Scientist: The target is a globin from Rhodanobacteraceae, possibly a single domain of it: MNLSPQDKELLRRIDEVLHYRWDPIGVAGVPQASDEYESYVPQVFQLLKGTVDGKDVADYLNWLGTEHIGMGSDPSRDAEVVEALLRWRNHLLE

The starting design is a 73-residue minibinder: QLSPKQRRLLERFKGAKHASEIVDLLRRVGLSREELDGLKEAAVRQVGRNERRGSVSKAAVYAAAVLKKYRAQ

A model of the two together, with the target as the first chain:
Amino acid sequence: MNLSPQDKELLRRIDEVLHYRWDPIGVAGVPQASDEYESYVPQVFQLLKGTVDGKDVADYLNWLGTEHIGMGSDPSRDAEVVEALLRWRNHLLE
Amino acid sequence: QLSPKQRRLLERFKGAKHASEIVDLLRRVGLSREELDGLKEAAVRQVGRNERRGSVSKAAVYAAAVLKKYRAQ
């Protein structure tokens, strides 16, 4: 509700990173699936704002990819995604 | 040719609202690599038929995308 313009931009960037760089299901570039990961964005946002080193975010992505979605573990992809998310957070929210 | 098991799965895919539902169906059934390859080929062909007819089938597009990446468990 009380989101700054920078918070709103970060939410959009999170959705973009999840869709194009994380994408455990393989639906990046499928227009019909543009909302596939949308429901995960709020929790990623909350964790990303509170994390120091990104571990909380990586743990959540791993749980999503394995237990929730069921596509298996990919720690290397998850680490790269967390790095990108931290760069966006630091850029936008300094 | 698709087996009755594979054909039933393709019919179940038609109800999917999200690609993750297709992943869940594949996990529950537990297909061999050969069965998955056959399904992938069928899903890709269905997308091609839909495109030539100017139709959009969410489920066919989802199934083709998922099956390209899904690995036998």

Where do they meet?

Colleague: The binder's second and fourth helices face a target loop running from D23 to A33, along with the target's E36, G70 and M71. The site mixes hydrophobic side chains, acidic groups and exposed backbone. Nothing here is measured: the structures and all effects on binding are computed.

Scientist: Would V66→Y, in the binder's fourth helix, change how it binds?

Colleague: Yes, it is predicted to bind more weakly. V66 only grazes the target's I25, and with tyrosine the mutant has no reliable docked position. The ring may be too bulky here, though that is an inference. The starting sequence remains our working design.

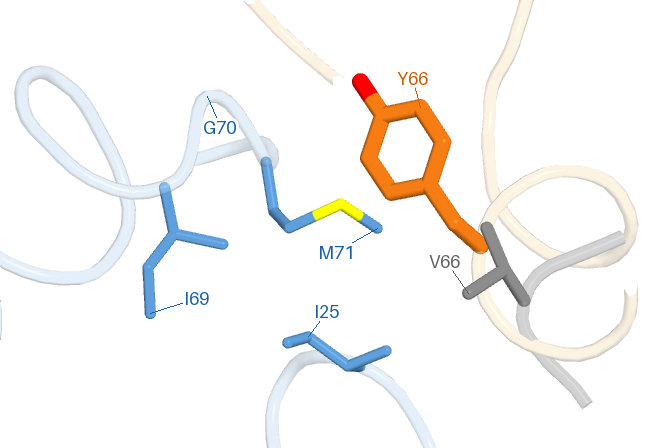
V66→Y near target I25, I69, G70 and M71, with the old side chain gray, the new one orange and target residues blue. Each close-up shows one of several predicted models, with close polar atoms joined by dashes; only those that persist from model to model count as bonds in the text.

Scientist: True or false: Y70→K makes it a weaker binder.

Colleague: True, predicted binding weakens. The binder's Y70, in the loop after the fourth helix, rests against the target's M71, and aromatic rings pair well with methionine. The lysine mutant cannot be placed with confidence, so what its side chain does is unclear. Tyrosine stays.

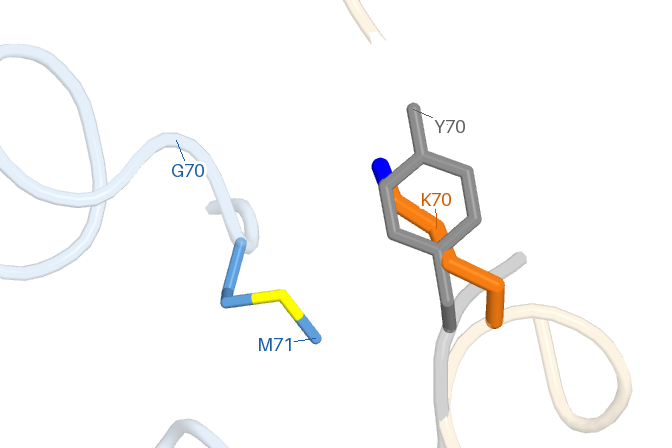
Y70→K beside target G70 and M71.

Scientist: Is S20→V an improvement over the working design?

Colleague: Yes, a large predicted improvement. In the binder's second helix, S20 hydrogen-bonds to the target's E36 through both side chain and backbone. Valine gives up the side-chain bond, keeps the backbone one, and nestles against the target's I25 and I69. Covering those hydrophobic residues seems worth more than the hydroxyl's bond. This mutant becomes the working design.

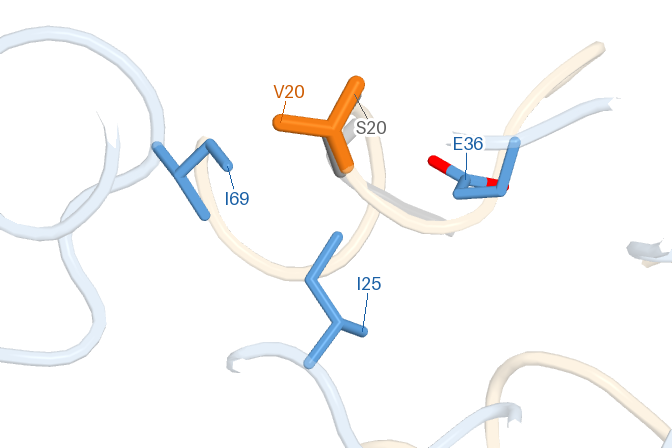
S20→V with target I25, E36 and I69.

Scientist: True or false: V61→H strengthens binding.

Colleague: False; the modelled binding gets much weaker. The binder's V61, in the fourth helix, lies against the target's V30, and so does histidine, so the contacts don't explain the drop. A polar ring may be a poorer partner for a small hydrophobic side chain. We keep valine.

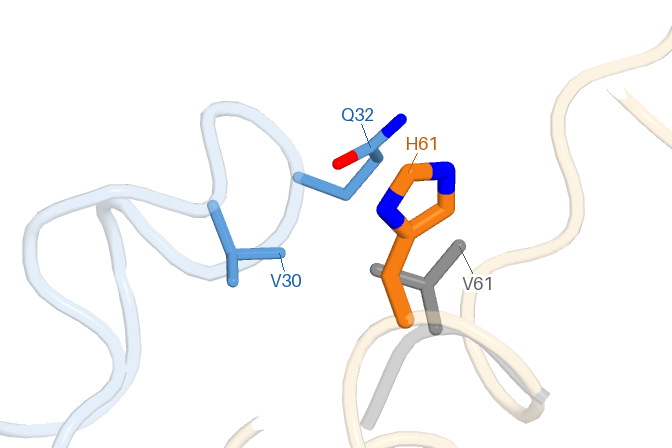
V61→H near target V30 and Q32.

Scientist: Briefly: H18→R and binding?

Colleague: It improves the predicted binding. From the loop just before the binder's second helix, H18 hardly reaches the target's D35 and E36. Arginine lies against both, hydrogen-bonds to their backbone and forms a salt bridge with D35. A long, positively charged side chain is a natural match for this acidic patch. R18 joins V20 in the working design.

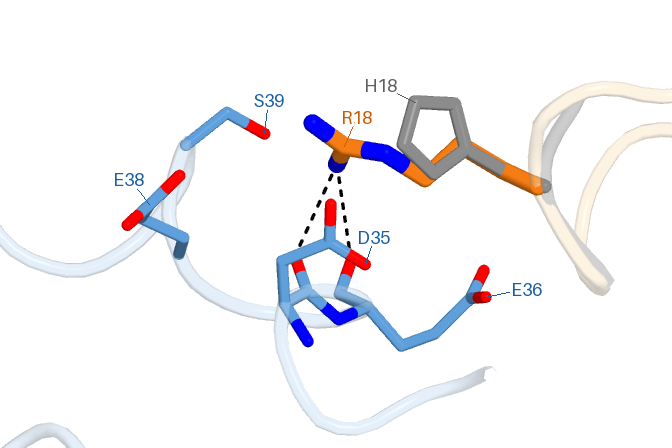
H18→R with target D35, E36, E38 and S39.

Scientist: Would D24→H be likely to compromise the binder's hold?

Colleague: Unlikely; the hold is expected to tighten. The binder's D24, in the second helix, has no lasting contact with the target. Histidine hydrogen-bonds to the backbone of the target's H68 and I69, and the binder's R27 gains a bond to the backbone of target G70. Helix ends often leave carbonyl oxygens exposed, and histidine can donate hydrogen bonds to them where a charged aspartate cannot. H24 is carried forward too.

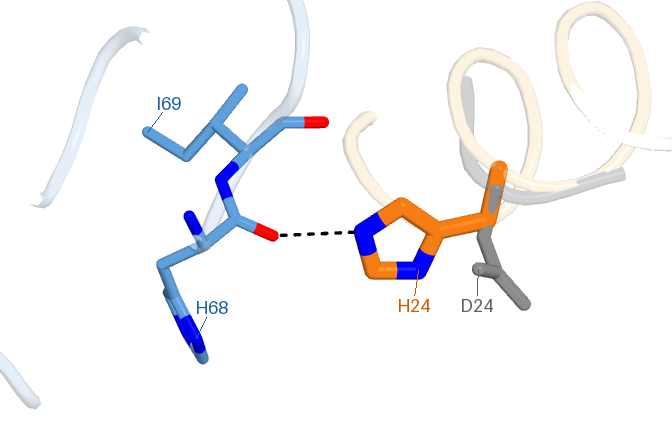
D24→H beside target H68 and I69.

Scientist: Would A19→D leave it binding any differently from the working design?

Colleague: Yes, far more weakly, by prediction. The binder's A19, early in the second helix, hydrogen-bonds through its backbone to the target's E36. With aspartate, no dependable arrangement of the complex emerges. Plausibly, a larger, negatively charged group fits badly so close to that glutamate. Alanine stays.

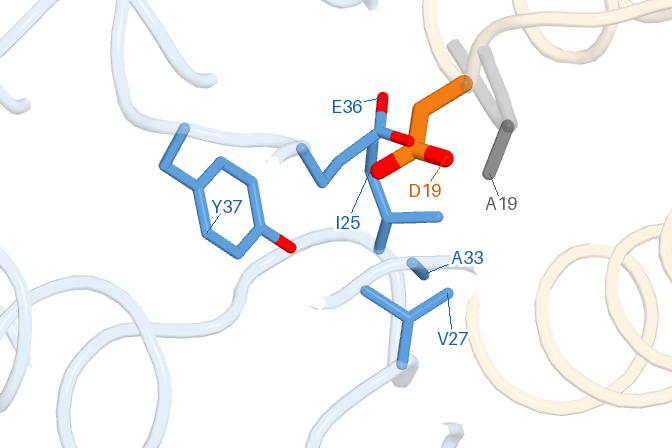
A19→D laid onto the earlier design's pose, with target I25, V27, A33, E36 and Y37.

Scientist: True or false: Y62→T weakens the binder.

Colleague: True, its computed binding is weaker. From the binder's fourth helix, Y62 covers the target's Q32 and A33 and hydrogen-bonds to the Q32 backbone. Threonine only brushes target V30 and A33, apparently too short to do either job. Elsewhere the binder's A19 and V61 gain some packing, but R18 loses its salt bridge and V20 its contact with target I25. We keep Y62.

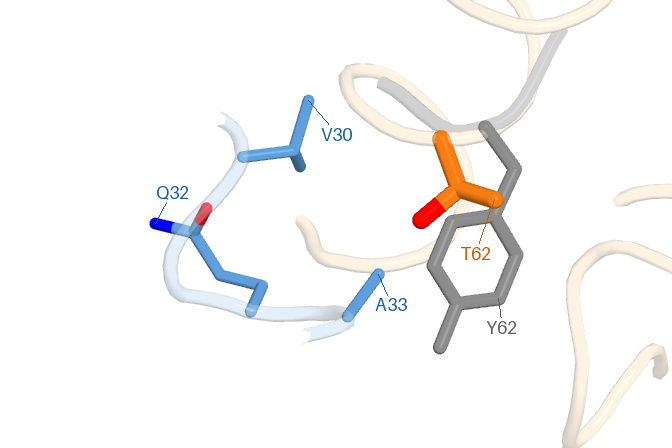
Y62→T with target V30, Q32 and A33.

Scientist: Is the R18→E mutant an improvement?

Colleague: No, it is a predicted step backward. The binder loses its salt bridge to the target's D35 and now holds a negative charge close to the target's E36. Replacing attraction with repulsion is the likely cost, so R18 remains.

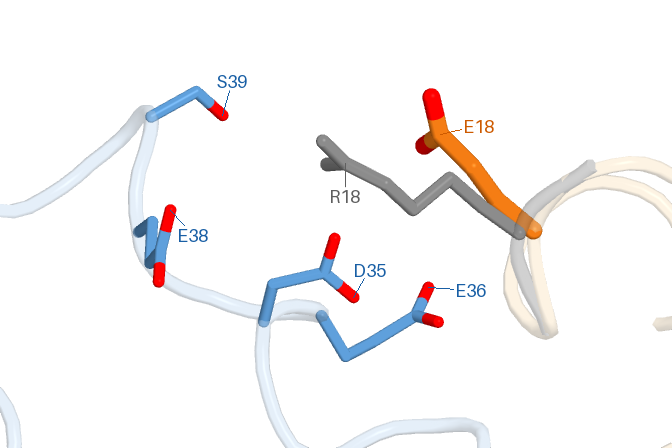
R18→E with target D35, E36, E38 and S39.

Scientist: True or false: Y70→K strengthens binding, now that the working design carries R18, V20 and H24.

Colleague: False; predicted binding is essentially unchanged. Lysine leans on the target's M71, as tyrosine does. The binder's K69 gains packing against target I25 and G26 and moves away from the like-charged target R77, while the binder's Q73 bonds to the M71 backbone. In exchange, the binder's R27 and K69 lose their bonds to the backbone of target G70 and D23, respectively.

The same substitution hurts the starting design's prediction, so perhaps the improved interface depends less on this tyrosine. With no clear gain, we retain Y70.

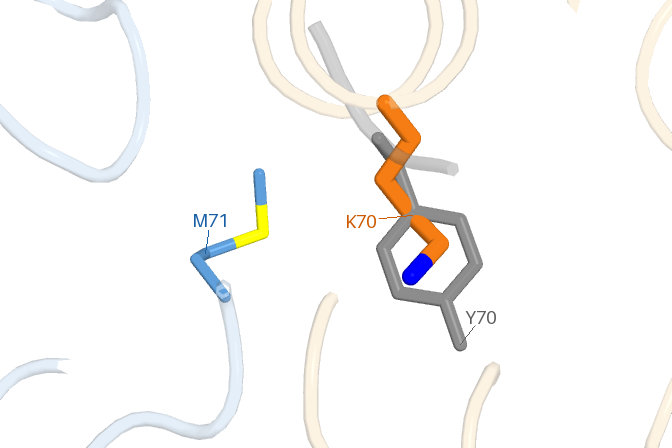
Y70→K beside target M71.

Scientist: Briefly: A19→V and binding?

Colleague: It impairs binding in the prediction. Valine keeps the backbone bond to the target's E36 and adds packing against target I25, V27 and E36, but the binder's V20 loses its own contact with I25. The extra bulk may push its neighbor out of place. Taken with the aspartate mutant, this suggests position 19 needs to be small, and we leave it as alanine.

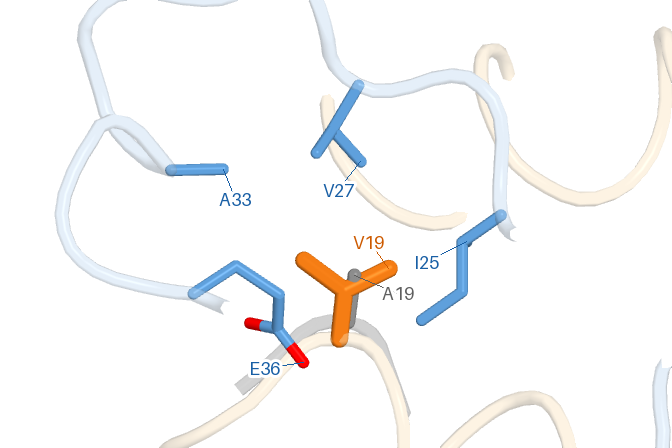
A19→V with target I25, V27, A33 and E36.

Scientist: Would V66→P be likely to compromise the hold?

Colleague: Yes, it is expected to loosen it severely. Valine's slight touch on the target's I25 gives way to a complex with no trustworthy placement. Proline lacks the backbone NH that a helix needs, so it may distort the binder's fourth helix. Since tyrosine also fares badly here, the position may need a modest side chain that keeps the helix seated. V66 stays.

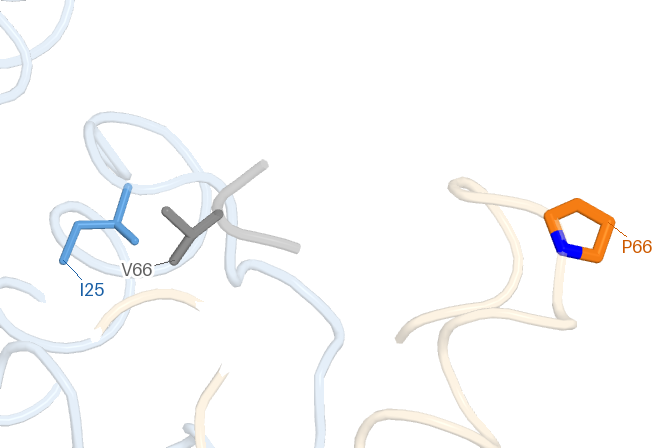
V66→P laid onto the earlier design's pose, with target I25.

Scientist: Would V23→W make any difference to binding?

Colleague: Yes, the mutant is modelled as binding much more weakly. The binder's V23, in the second helix, sits against the target's I25 and M71. Tryptophan keeps M71, adds target I69 and hydrogen-bonds to the backbone of target I69 and G70, but leaves I25. The binder's K69 shifts too, gaining I25 and moving away from target R77 while losing its bond to target D23, and the binder's V61 picks up target V30.

That mixture doesn't obviously explain so large a loss. The big ring may disturb a fit that suits valine, which we keep.

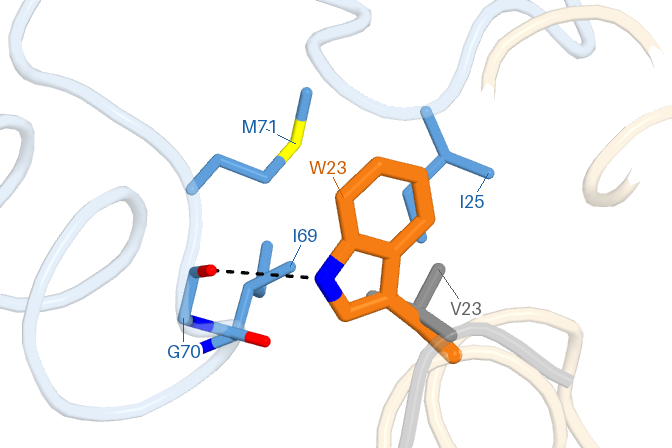
V23→W with target I25, I69, G70 and M71.

Scientist: True or false: A65→D makes it a weaker binder.

Colleague: True, and the predicted loss is large. The binder's A65, in the fourth helix, lightly touches the target's I25, G26, V27 and V30. The aspartate mutant finds no convincing docked position. Pressing a charge against that mostly nonpolar loop would strip away its water with little in return, which may be the trouble. A65 remains.

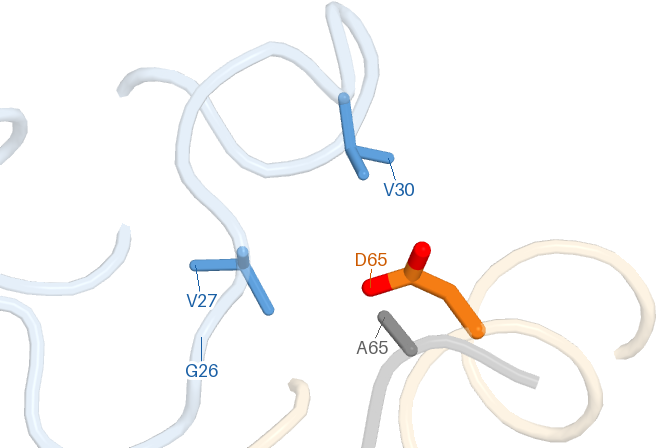
A65→D near target G26, V27 and V30.

Scientist: Is R18→D an improvement over the working design?

Colleague: No, it is computed to be a big step backward. Aspartate loses the salt bridge to the target's D35 and scarcely meets target E36. The binder's A19 and V20 also lose their backbone bonds to E36, and V20 comes off target I25. New packing by the binder's A19, V61 and K69 apparently cannot compensate. As with glutamate, an acid seems ill suited to this acidic patch, and losing the neighboring bonds may explain the steeper drop. Arginine stays.

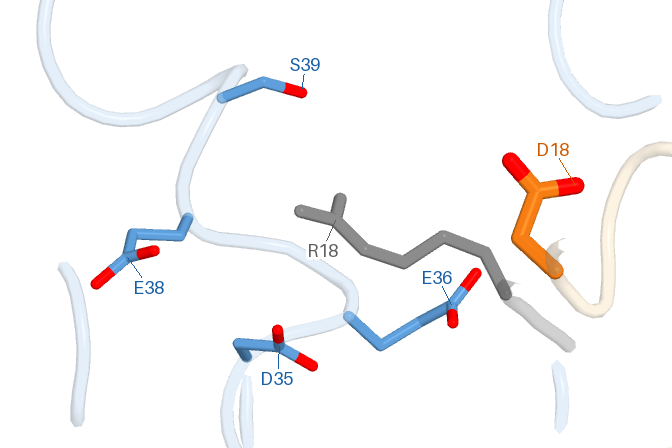
R18→D with target D35, E36, E38 and S39.

Scientist: True or false: Y70→W strengthens binding.

Colleague: False; it is predicted to weaken it. Tryptophan rests on the target's M71 as tyrosine does, while the binder's K69 gains packing against target I25 and G26 and moves away from target R77. Those changes look harmless, so the contacts leave the result unexplained. Y70 stays.

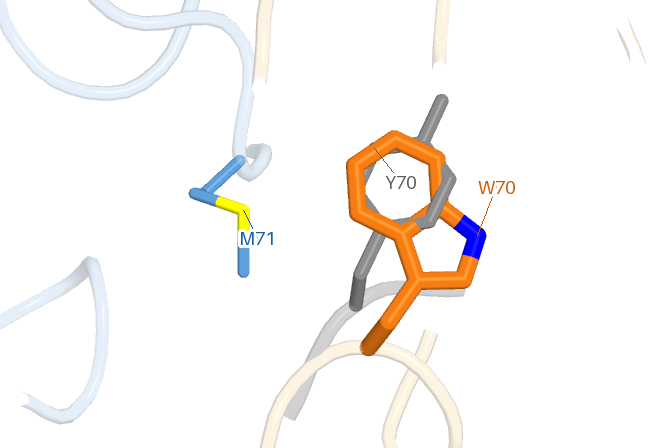
Y70→W beside target M71.

Scientist: Which design comes out best overall?

Colleague: The one combining H18→R, S20→V and D24→H. It has a confidently modelled interface and far better predicted binding than the starting design.

Its sequence is: QLSPKQRRLLERFKGAKRAVEIVHLLRRVGLSREELDGLKEAAVRQVGRNERRGSVSKAAVYAAAVLKKYRAQ

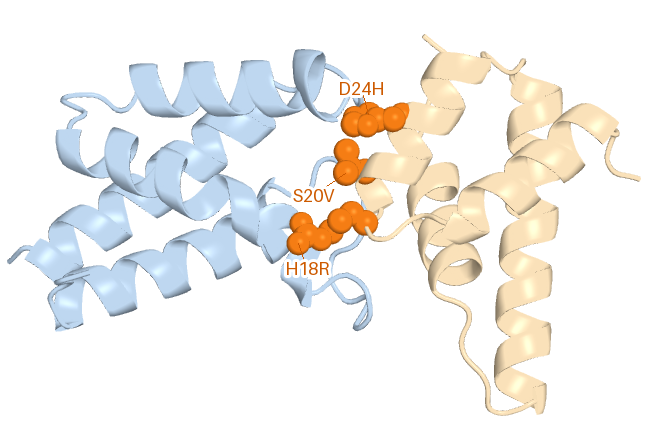
The whole final complex, with the target pale blue, the binder pale orange and the side chains that differ from the start as orange spheres.

Scientist: So what does this target want from a binder?

Colleague: The predictions favor compact hydrophobic side chains at binder positions 20 and 23, covering the target's I25, I69 and M71. Around these, they favor arginine at 18 for the acidic D35 and E36 patch, and hydrogen-bond donors such as the binder's H24 and R27 for the target backbone from H68 to G70. The backbone of binder residues 19 and 20 should stay bonded to target E36, with a small side chain at 19.

On the fourth helix, they favor tyrosine at 62 to reach the target's Q32 and A33, and small nonpolar residues at 61, 65 and 66. Position 70 rests on target M71, where tyrosine serves throughout and lysine matches it only in the improved design.

They argue against acids at binder positions 18, 19 and 65, histidine at 61, threonine at 62, proline or tyrosine at 66, and tryptophan at 23 or 70. As V19 and W23 suggest, a larger side chain can make new contacts and still be predicted to bind more weakly.